Interviewer: What is the target?

Designer: A ParE-like toxin from a type II ParDE toxin-antitoxin system of the Bacteroidota/Chlorobiota group. The site spans helices and a neighbouring strand, mixing hydrophobic and charged side chains.

Interviewer: The target sequence is: MNFDVLVEPLAKEDIQQAIIFYEERKEGLGKESELELHHYFKILETNPFFQIKYDSVHCLPLKKFPFMIHFTLNEEYRKVIVRAVFHTSRNPQEWGTR

The starting nanobody is: QVQLVESGGGLVQAGDSLRLSCAASGRTSGLFAMAWFRQAPGKEREFVAAISLIDGSTYYADSVRGRFTISKDNAKNTVNLRMNSLKSEDTAIYYCAAGIVYSLSALRRPGNYEYWGQGTQVTVSS

Predicted complex (target, then binder):
Amino acid sequence: MNFDVLVEPLAKEDIQQAIIFYEERKEGLGKESELELHHYFKILETNPFFQIKYDSVHCLPLKKFPFMIHFTLNEEYRKVIVRAVFHTSRNPQEWGTR
Amino acid sequence: QVQLVESGGGLVQAGDSLRLSCAASGRTSGLFAMAWFRQAPGKEREFVAAISLIDGSTYYADSVRGRFTISKDNAKNTVNLRMNSLKSEDTAIYYCAAGIVYSLSALRRPGNYEYWGQGTQVTVSS
């Protein structure tokens, strides 16, 4: 049984900013980052059991782009809630404060 | 900003077909899905159909399955809704929506879409 992957409003802003950033660097690169993110959302649907890093938040780094998906997991209702998509160089002390 | 403009609405007879189009412009990068919702007078806005802009998967409300087809024009930022075998109960204002919406349950809820068109009227007379 798959998990339902939901994206919070602030995480939607993170995703949009990341895609726009890469598309501005090179035509088509934004689309490539979008496809990569979708690949990891599919992984989260079937296997979201990644290591908790802070405050019950799990992290899943993307391979081709320097981003990390931050999410919380509700196993009872089988939901994955994407809280943020941060650049991997972002200061970890700032993760909990946005 | 993303702007959505619907077109193709009108007055038709029951049993007829009609094709709606929704053109997206502005910063369309990063949209995951586009959808059609409709609202009849005195009723709440209801889900009609959605398409993933990432993998092309399509989703339909039970009331339109087999009669309506949602599709994306590969050369344009345009999503179409072909409506066959129209019935009087299909009479409504049809709204195009777009956003960063991934899961099946979220695709059906209007509150999960960031961008909306102004709507196009479809009226089906018997």

Designer: Numbering runs sequentially along each chain, without an antibody scheme. All structures and binding changes here are computed predictions, not observations.

Interviewer: In the first step, would S29G+Y102W leave binding unaffected?

Designer: No, predicted binding drops. In CDR1, position 29 only grazes the target either way. In CDR3, tryptophan keeps tyrosine's packing on the target's V5, H38, F41 and E45 and its hydrogen bond to E45, adding K42. These contacts don't explain the loss.

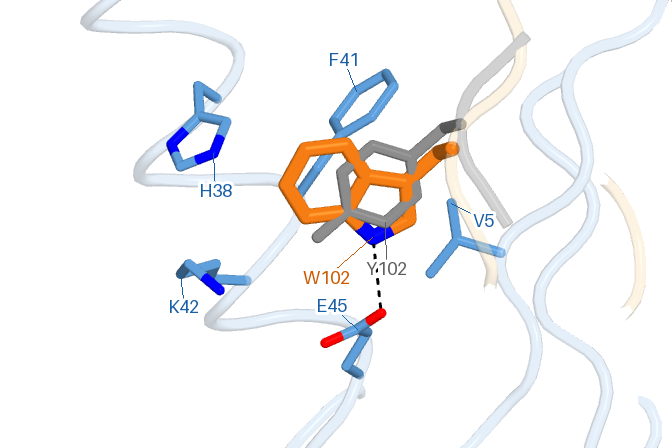
Y102W beside target V5, H38, F41, K42 and E45, with the old side chain gray, the new orange and target residues blue. These views use one predicted model apiece and draw its polar contacts as dashes; some don't hold up in repeat predictions, and the text doesn't count them.

Interviewer: Is G30K expected to increase affinity?

Designer: No, a large decrease is expected. This CDR1 glycine lies lightly against target I19 and E34, and lysine leaves no reliable pose. There may be too little room for a long side chain.

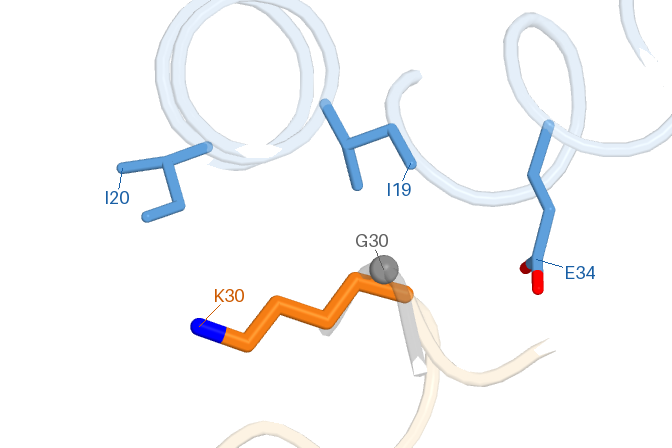
G30K near target I19, I20 and E34.

Interviewer: Tell me if G30S+I100S+S105R compromises binding.

Designer: Yes, severely in the prediction, and the binder can't be placed with confidence. In CDR3, I100 had packed on target K12 and I15, and S105 had hydrogen-bonded to D4. Losing isoleucine's hydrophobic bulk is plausible as a cause, but the replacements aren't separated.

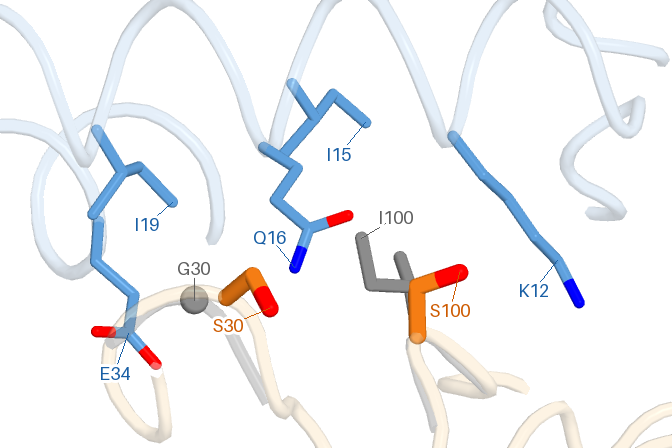
I100S and G30S laid onto the earlier pose, near target K12, I15, Q16, I19 and E34.

Interviewer: Is S105Y beneficial, detrimental or neutral?

Designer: Detrimental, by prediction. The pose becomes uncertain, perhaps because a bulky ring can't reproduce serine's short hydrogen bond to target D4.

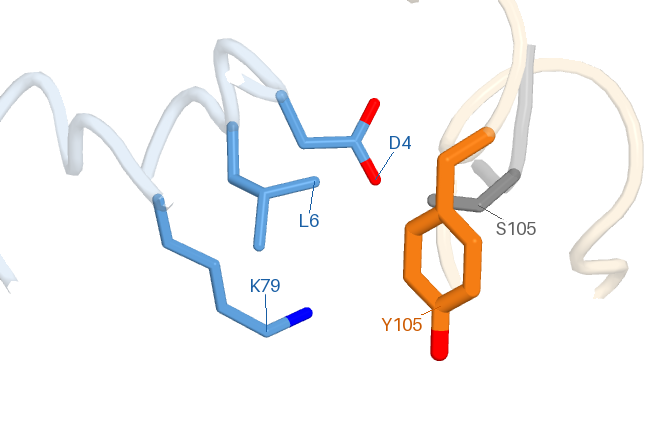
S105Y near target D4, L6 and K79.

Interviewer: Explain what S29L+Y102L+S105R does to binding.

Designer: It enhances predicted binding and becomes the running best. L29 packs on target I19 and E23, which serine only brushed. L102 keeps H38 and F41 but gives up the hydrogen bond to E45, and R105 only skims D4. The binder's backbone gains hydrogen bonds to E34 and D4 while losing one to K12. Leucine's extra hydrophobic surface at 29 may help, though credit is shared.

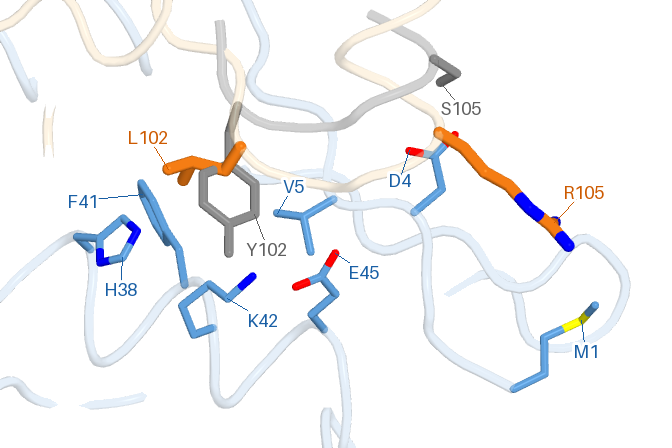
Y102L and S105R near target D4, V5, H38, F41 and E45.

Interviewer: Does N112Y undermine the running best?

Designer: Yes, modelled binding weakens. This CDR3 position keeps its backbone hydrogen bond to target K12 and gains packing on L6, while R105 forms a salt bridge with D4. However, the binder's G30 loses its bond to E34, and S103 loses its hold on V5 and E45. The ring may shift the binder unfavourably.

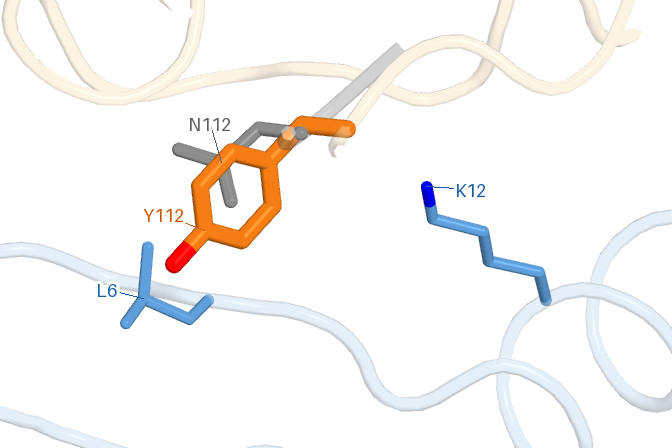
N112Y beside target L6 and K12.

Interviewer: Would A106L leave binding unaffected?

Designer: No, predicted binding rises greatly, making this the running best. The CDR3 alanine offered a backbone hydrogen bond to target D4, whereas leucine packs on D4 and L6. Binder I100 also reaches V7, L102 reaches K42, and F32 trades E34 for H38, although S103 loses its hydrogen bond to D4. Leucine probably covers strand surface that alanine left exposed.

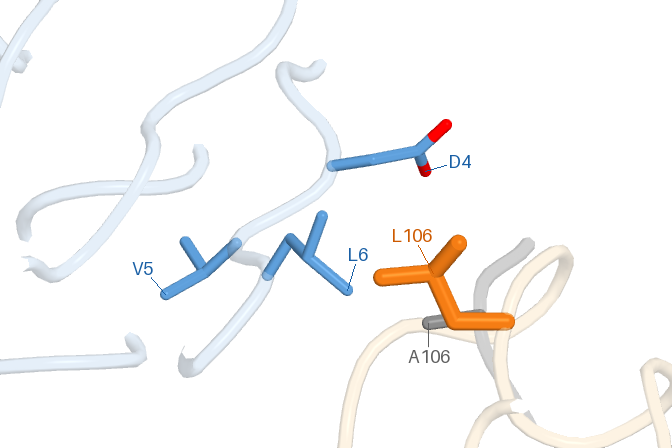
A106L beside target D4, V5 and L6.

Interviewer: Is L29Y+F32L+S103P expected to increase affinity?

Designer: No, a steep decrease is expected, with no dependable pose. In CDR1, L29 had rested on target I19, E23, G30 and K31, and F32 on H38 and F41. In CDR3, S103 had hydrogen-bonded to E45 and the V5 backbone, and proline can't donate such bonds. Any of these changes could be responsible.

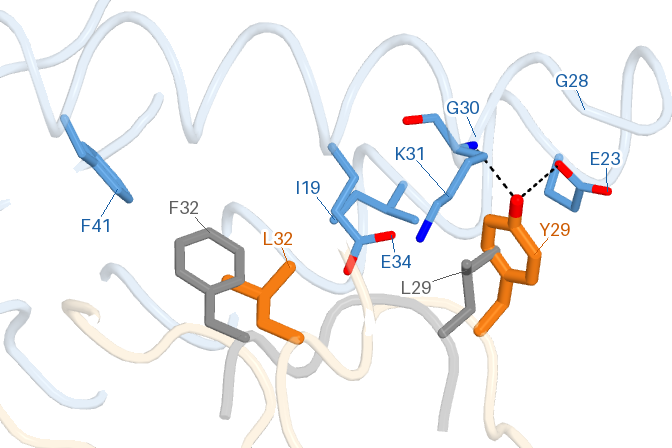
L29Y and F32L near target I19, E23, K31, E34 and F41.

Interviewer: Does G30S+R109E compromise binding?

Designer: It doesn't; it strengthens predicted binding, and both are carried forward. Binder position 30 exchanges a backbone hydrogen bond to target E34 for packing on Q16, while F32 regains E34. In CDR3, R109 sat near the target's similarly positive K79; glutamate makes no lasting contact. Relief of repulsion may contribute, but neither replacement is isolated.

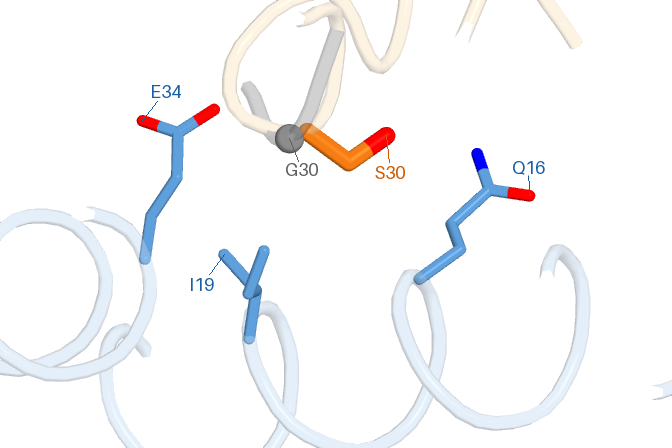
G30S near target Q16, I19 and E34.

Interviewer: Choose a label for R105Y: beneficial, detrimental or neutral.

Designer: Strongly detrimental in the model. Arginine packed on target D4, but tyrosine finds no stable contact, and L102 loses K42. Tyrosine has now fared worse than both serine and arginine, suggesting that this acidic spot prefers a small polar or flexible positive partner.

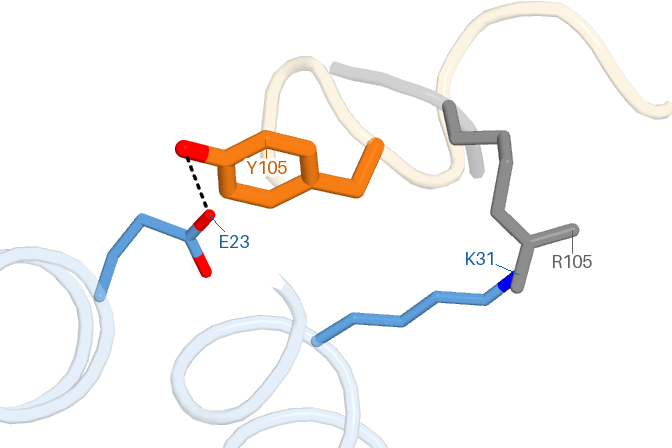
R105Y with the old binder laid onto the new pose, showing target E23 and K31.

Interviewer: What does S30N+I100Q do to binding?

Designer: It sharply impairs predicted binding, leaving the placement unresolved. S30 had touched target Q16, and I100 had packed on V7, K12 and I15. A polar amide probably suits that largely hydrophobic patch poorly, though asparagine may share the blame.

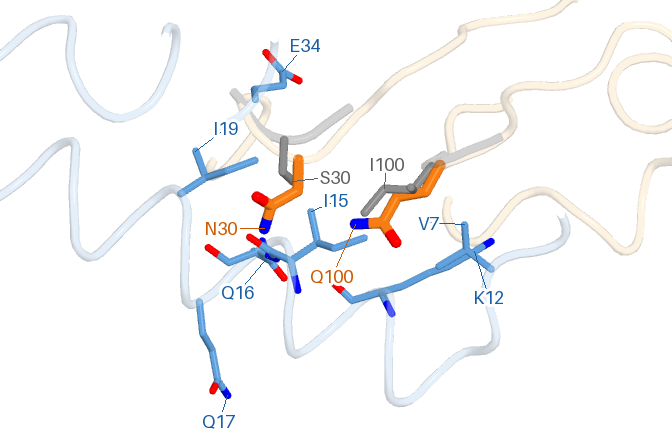
I100Q and S30N laid onto the earlier pose, near target V7, K12, I15 and Q16.

Interviewer: Does L53E+I54N+N112Y undermine the running best?

Designer: Yes, heavily, according to the prediction, and no trustworthy pose emerges. In CDR2, L53 grazed target K31 and I54 packed on E34 and H38. Making both polar may spoil that packing, but N112Y, at the K12 contact, was already unfavourable alone.

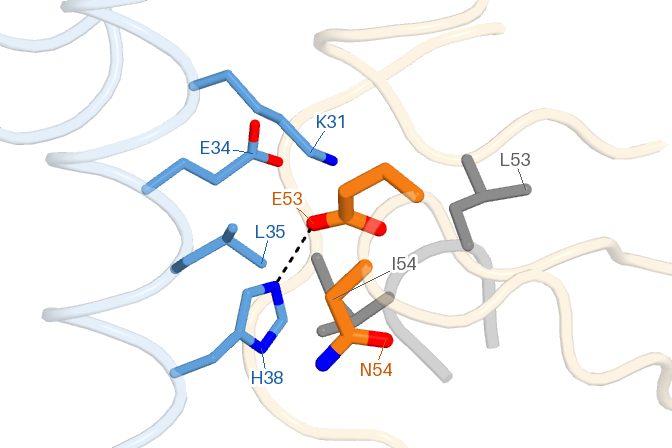
I54N and L53E near target K31, E34, L35 and H38.

Interviewer: Would I100A+E114L leave binding unaffected?

Designer: No, computed binding falls steeply, and the pose is uncertain. Alanine shortens the side chain that covered target V7, K12 and I15, while leucine removes the charge behind CDR3 E114's salt bridge to K12. Either could matter.

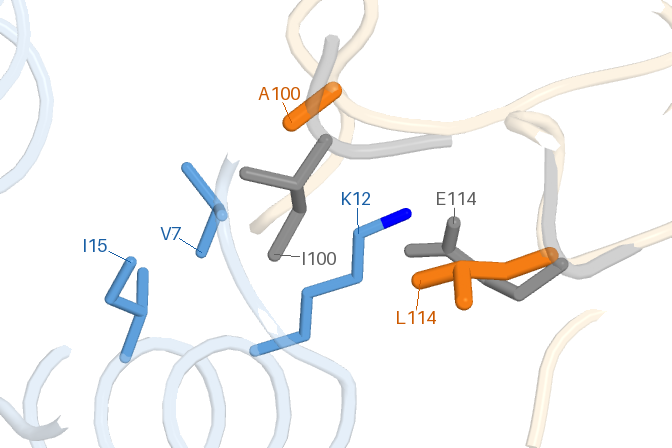
I100A and E114L laid onto the earlier pose, near target V7, K12 and I15.

Interviewer: Is L29S+L102Y expected to increase affinity?

Designer: No, a decrease is expected on restoring these starting residues. Serine only brushes the helix that L29 packed against. Tyrosine keeps target H38 and F41 and touches E45, but loses V5 and K42; F32 also loses H38, despite gains elsewhere. This supports the leucines as a pair without ranking them.

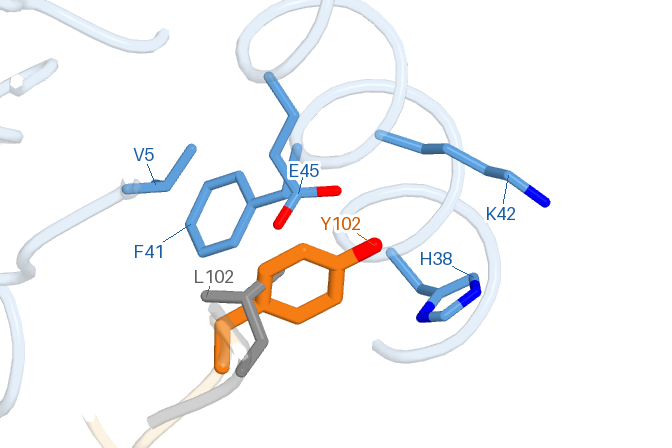
L102Y beside target V5, H38, F41, K42 and E45.

Interviewer: Tell me if L29F+S103D compromises binding.

Designer: Yes, predicted binding suffers greatly. Phenylalanine keeps target I19 and E23 and adds I20, but loses G30 and K31. Aspartate retains the hydrogen bond to the V5 backbone, yet puts negative charge beside D4 and E45. Binder F32, I100 and L102 also lose some packing. Repulsion is a likely contributor, though it isn't tested separately.

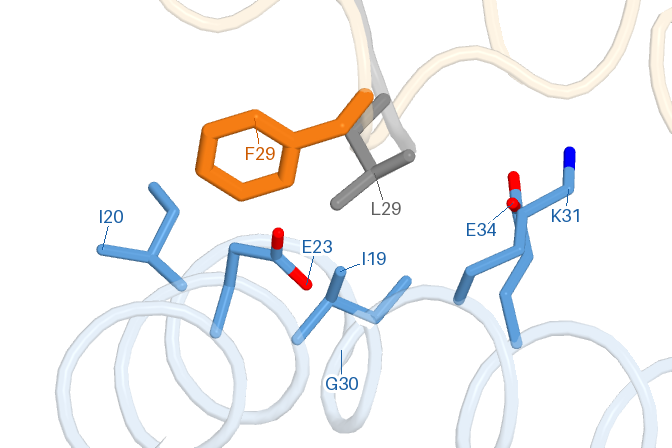
L29F near target I19, I20, E23, G30, K31 and E34.

Interviewer: Is I100A alone beneficial, detrimental or neutral?

Designer: Highly detrimental, the prediction says, with no convincing pose. Shrinking this side chain is enough by itself, presumably because a methyl group can't fill the space among target V7, K12 and I15.

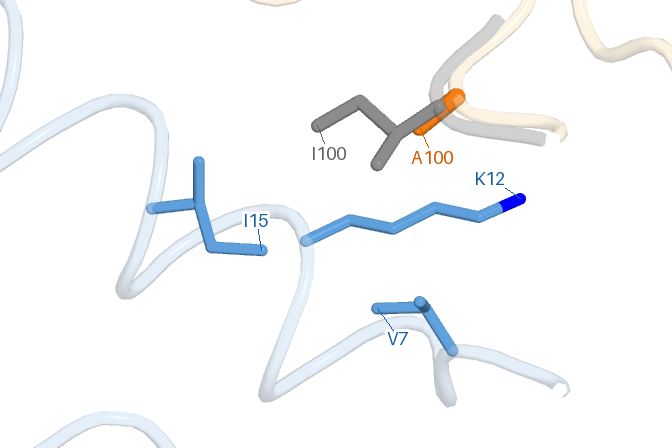
I100A beside target V7, K12 and I15.

Interviewer: Explain what F32Y+L53V+L102K does to binding.

Designer: It greatly impairs modelled binding, and the binder has no settled position. F32 and L102 had both packed on target H38 and F41, while L53 barely reached K31. Adding a hydroxyl and a charge around F41, with lysine also near target K42, could be costly, but individual effects are unknown.

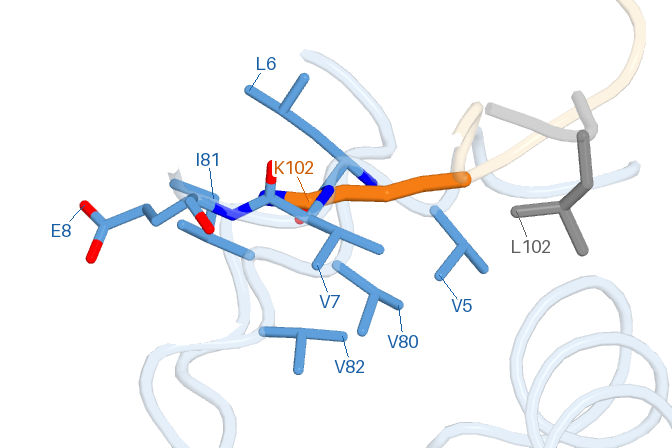
L102K laid onto the earlier pose, near target V5, L6, V7 and I81.

Interviewer: Which design is best overall?

Designer: The one carrying S29L+G30S+Y102L+S105R+A106L+R109E, predicted to bind far better than the start, with a confident interface.

Its sequence is: QVQLVESGGGLVQAGDSLRLSCAASGRTLSLFAMAWFRQAPGKEREFVAAISLIDGSTYYADSVRGRFTISKDNAKNTVNLRMNSLKSEDTAIYYCAAGIVLSLRLLREPGNYEYWGQGTQVTVSS

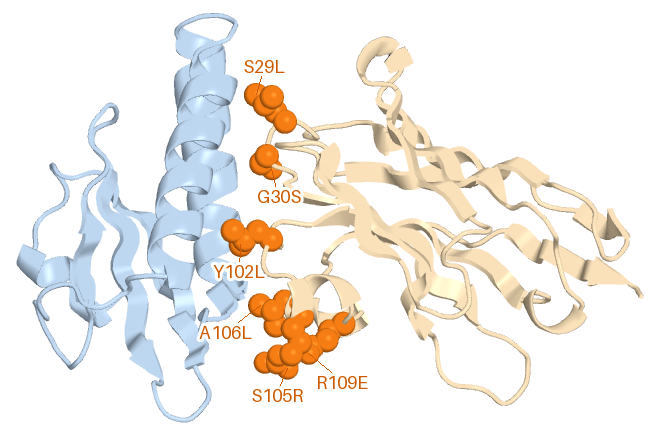
The final complex, with the target pale blue, the binder pale orange and side chains differing from the start as orange spheres.

Interviewer: What does this target want from a binder?

Designer: The predictions favor branched hydrophobic side chains, most clearly I100 against target V7, K12 and I15, and L106 against D4 and L6. With evidence only from combined replacements, they also favor L29 on I19 and E23, and F32, I54 and L102 around H38.

Among the binder's polar residues, the favored design has a small serine at 30, S103 hydrogen-bonding to V5 and E45, R105 beside D4, and N112 and E114 holding K12. The predictions argue against shrinking I100, lysine at 30, and tyrosine at 105 or 112. More tentatively, avoid polar residues in the hydrophobic contacts, negative charge at 103 between target D4 and E45, and positive charge at 109 near K79.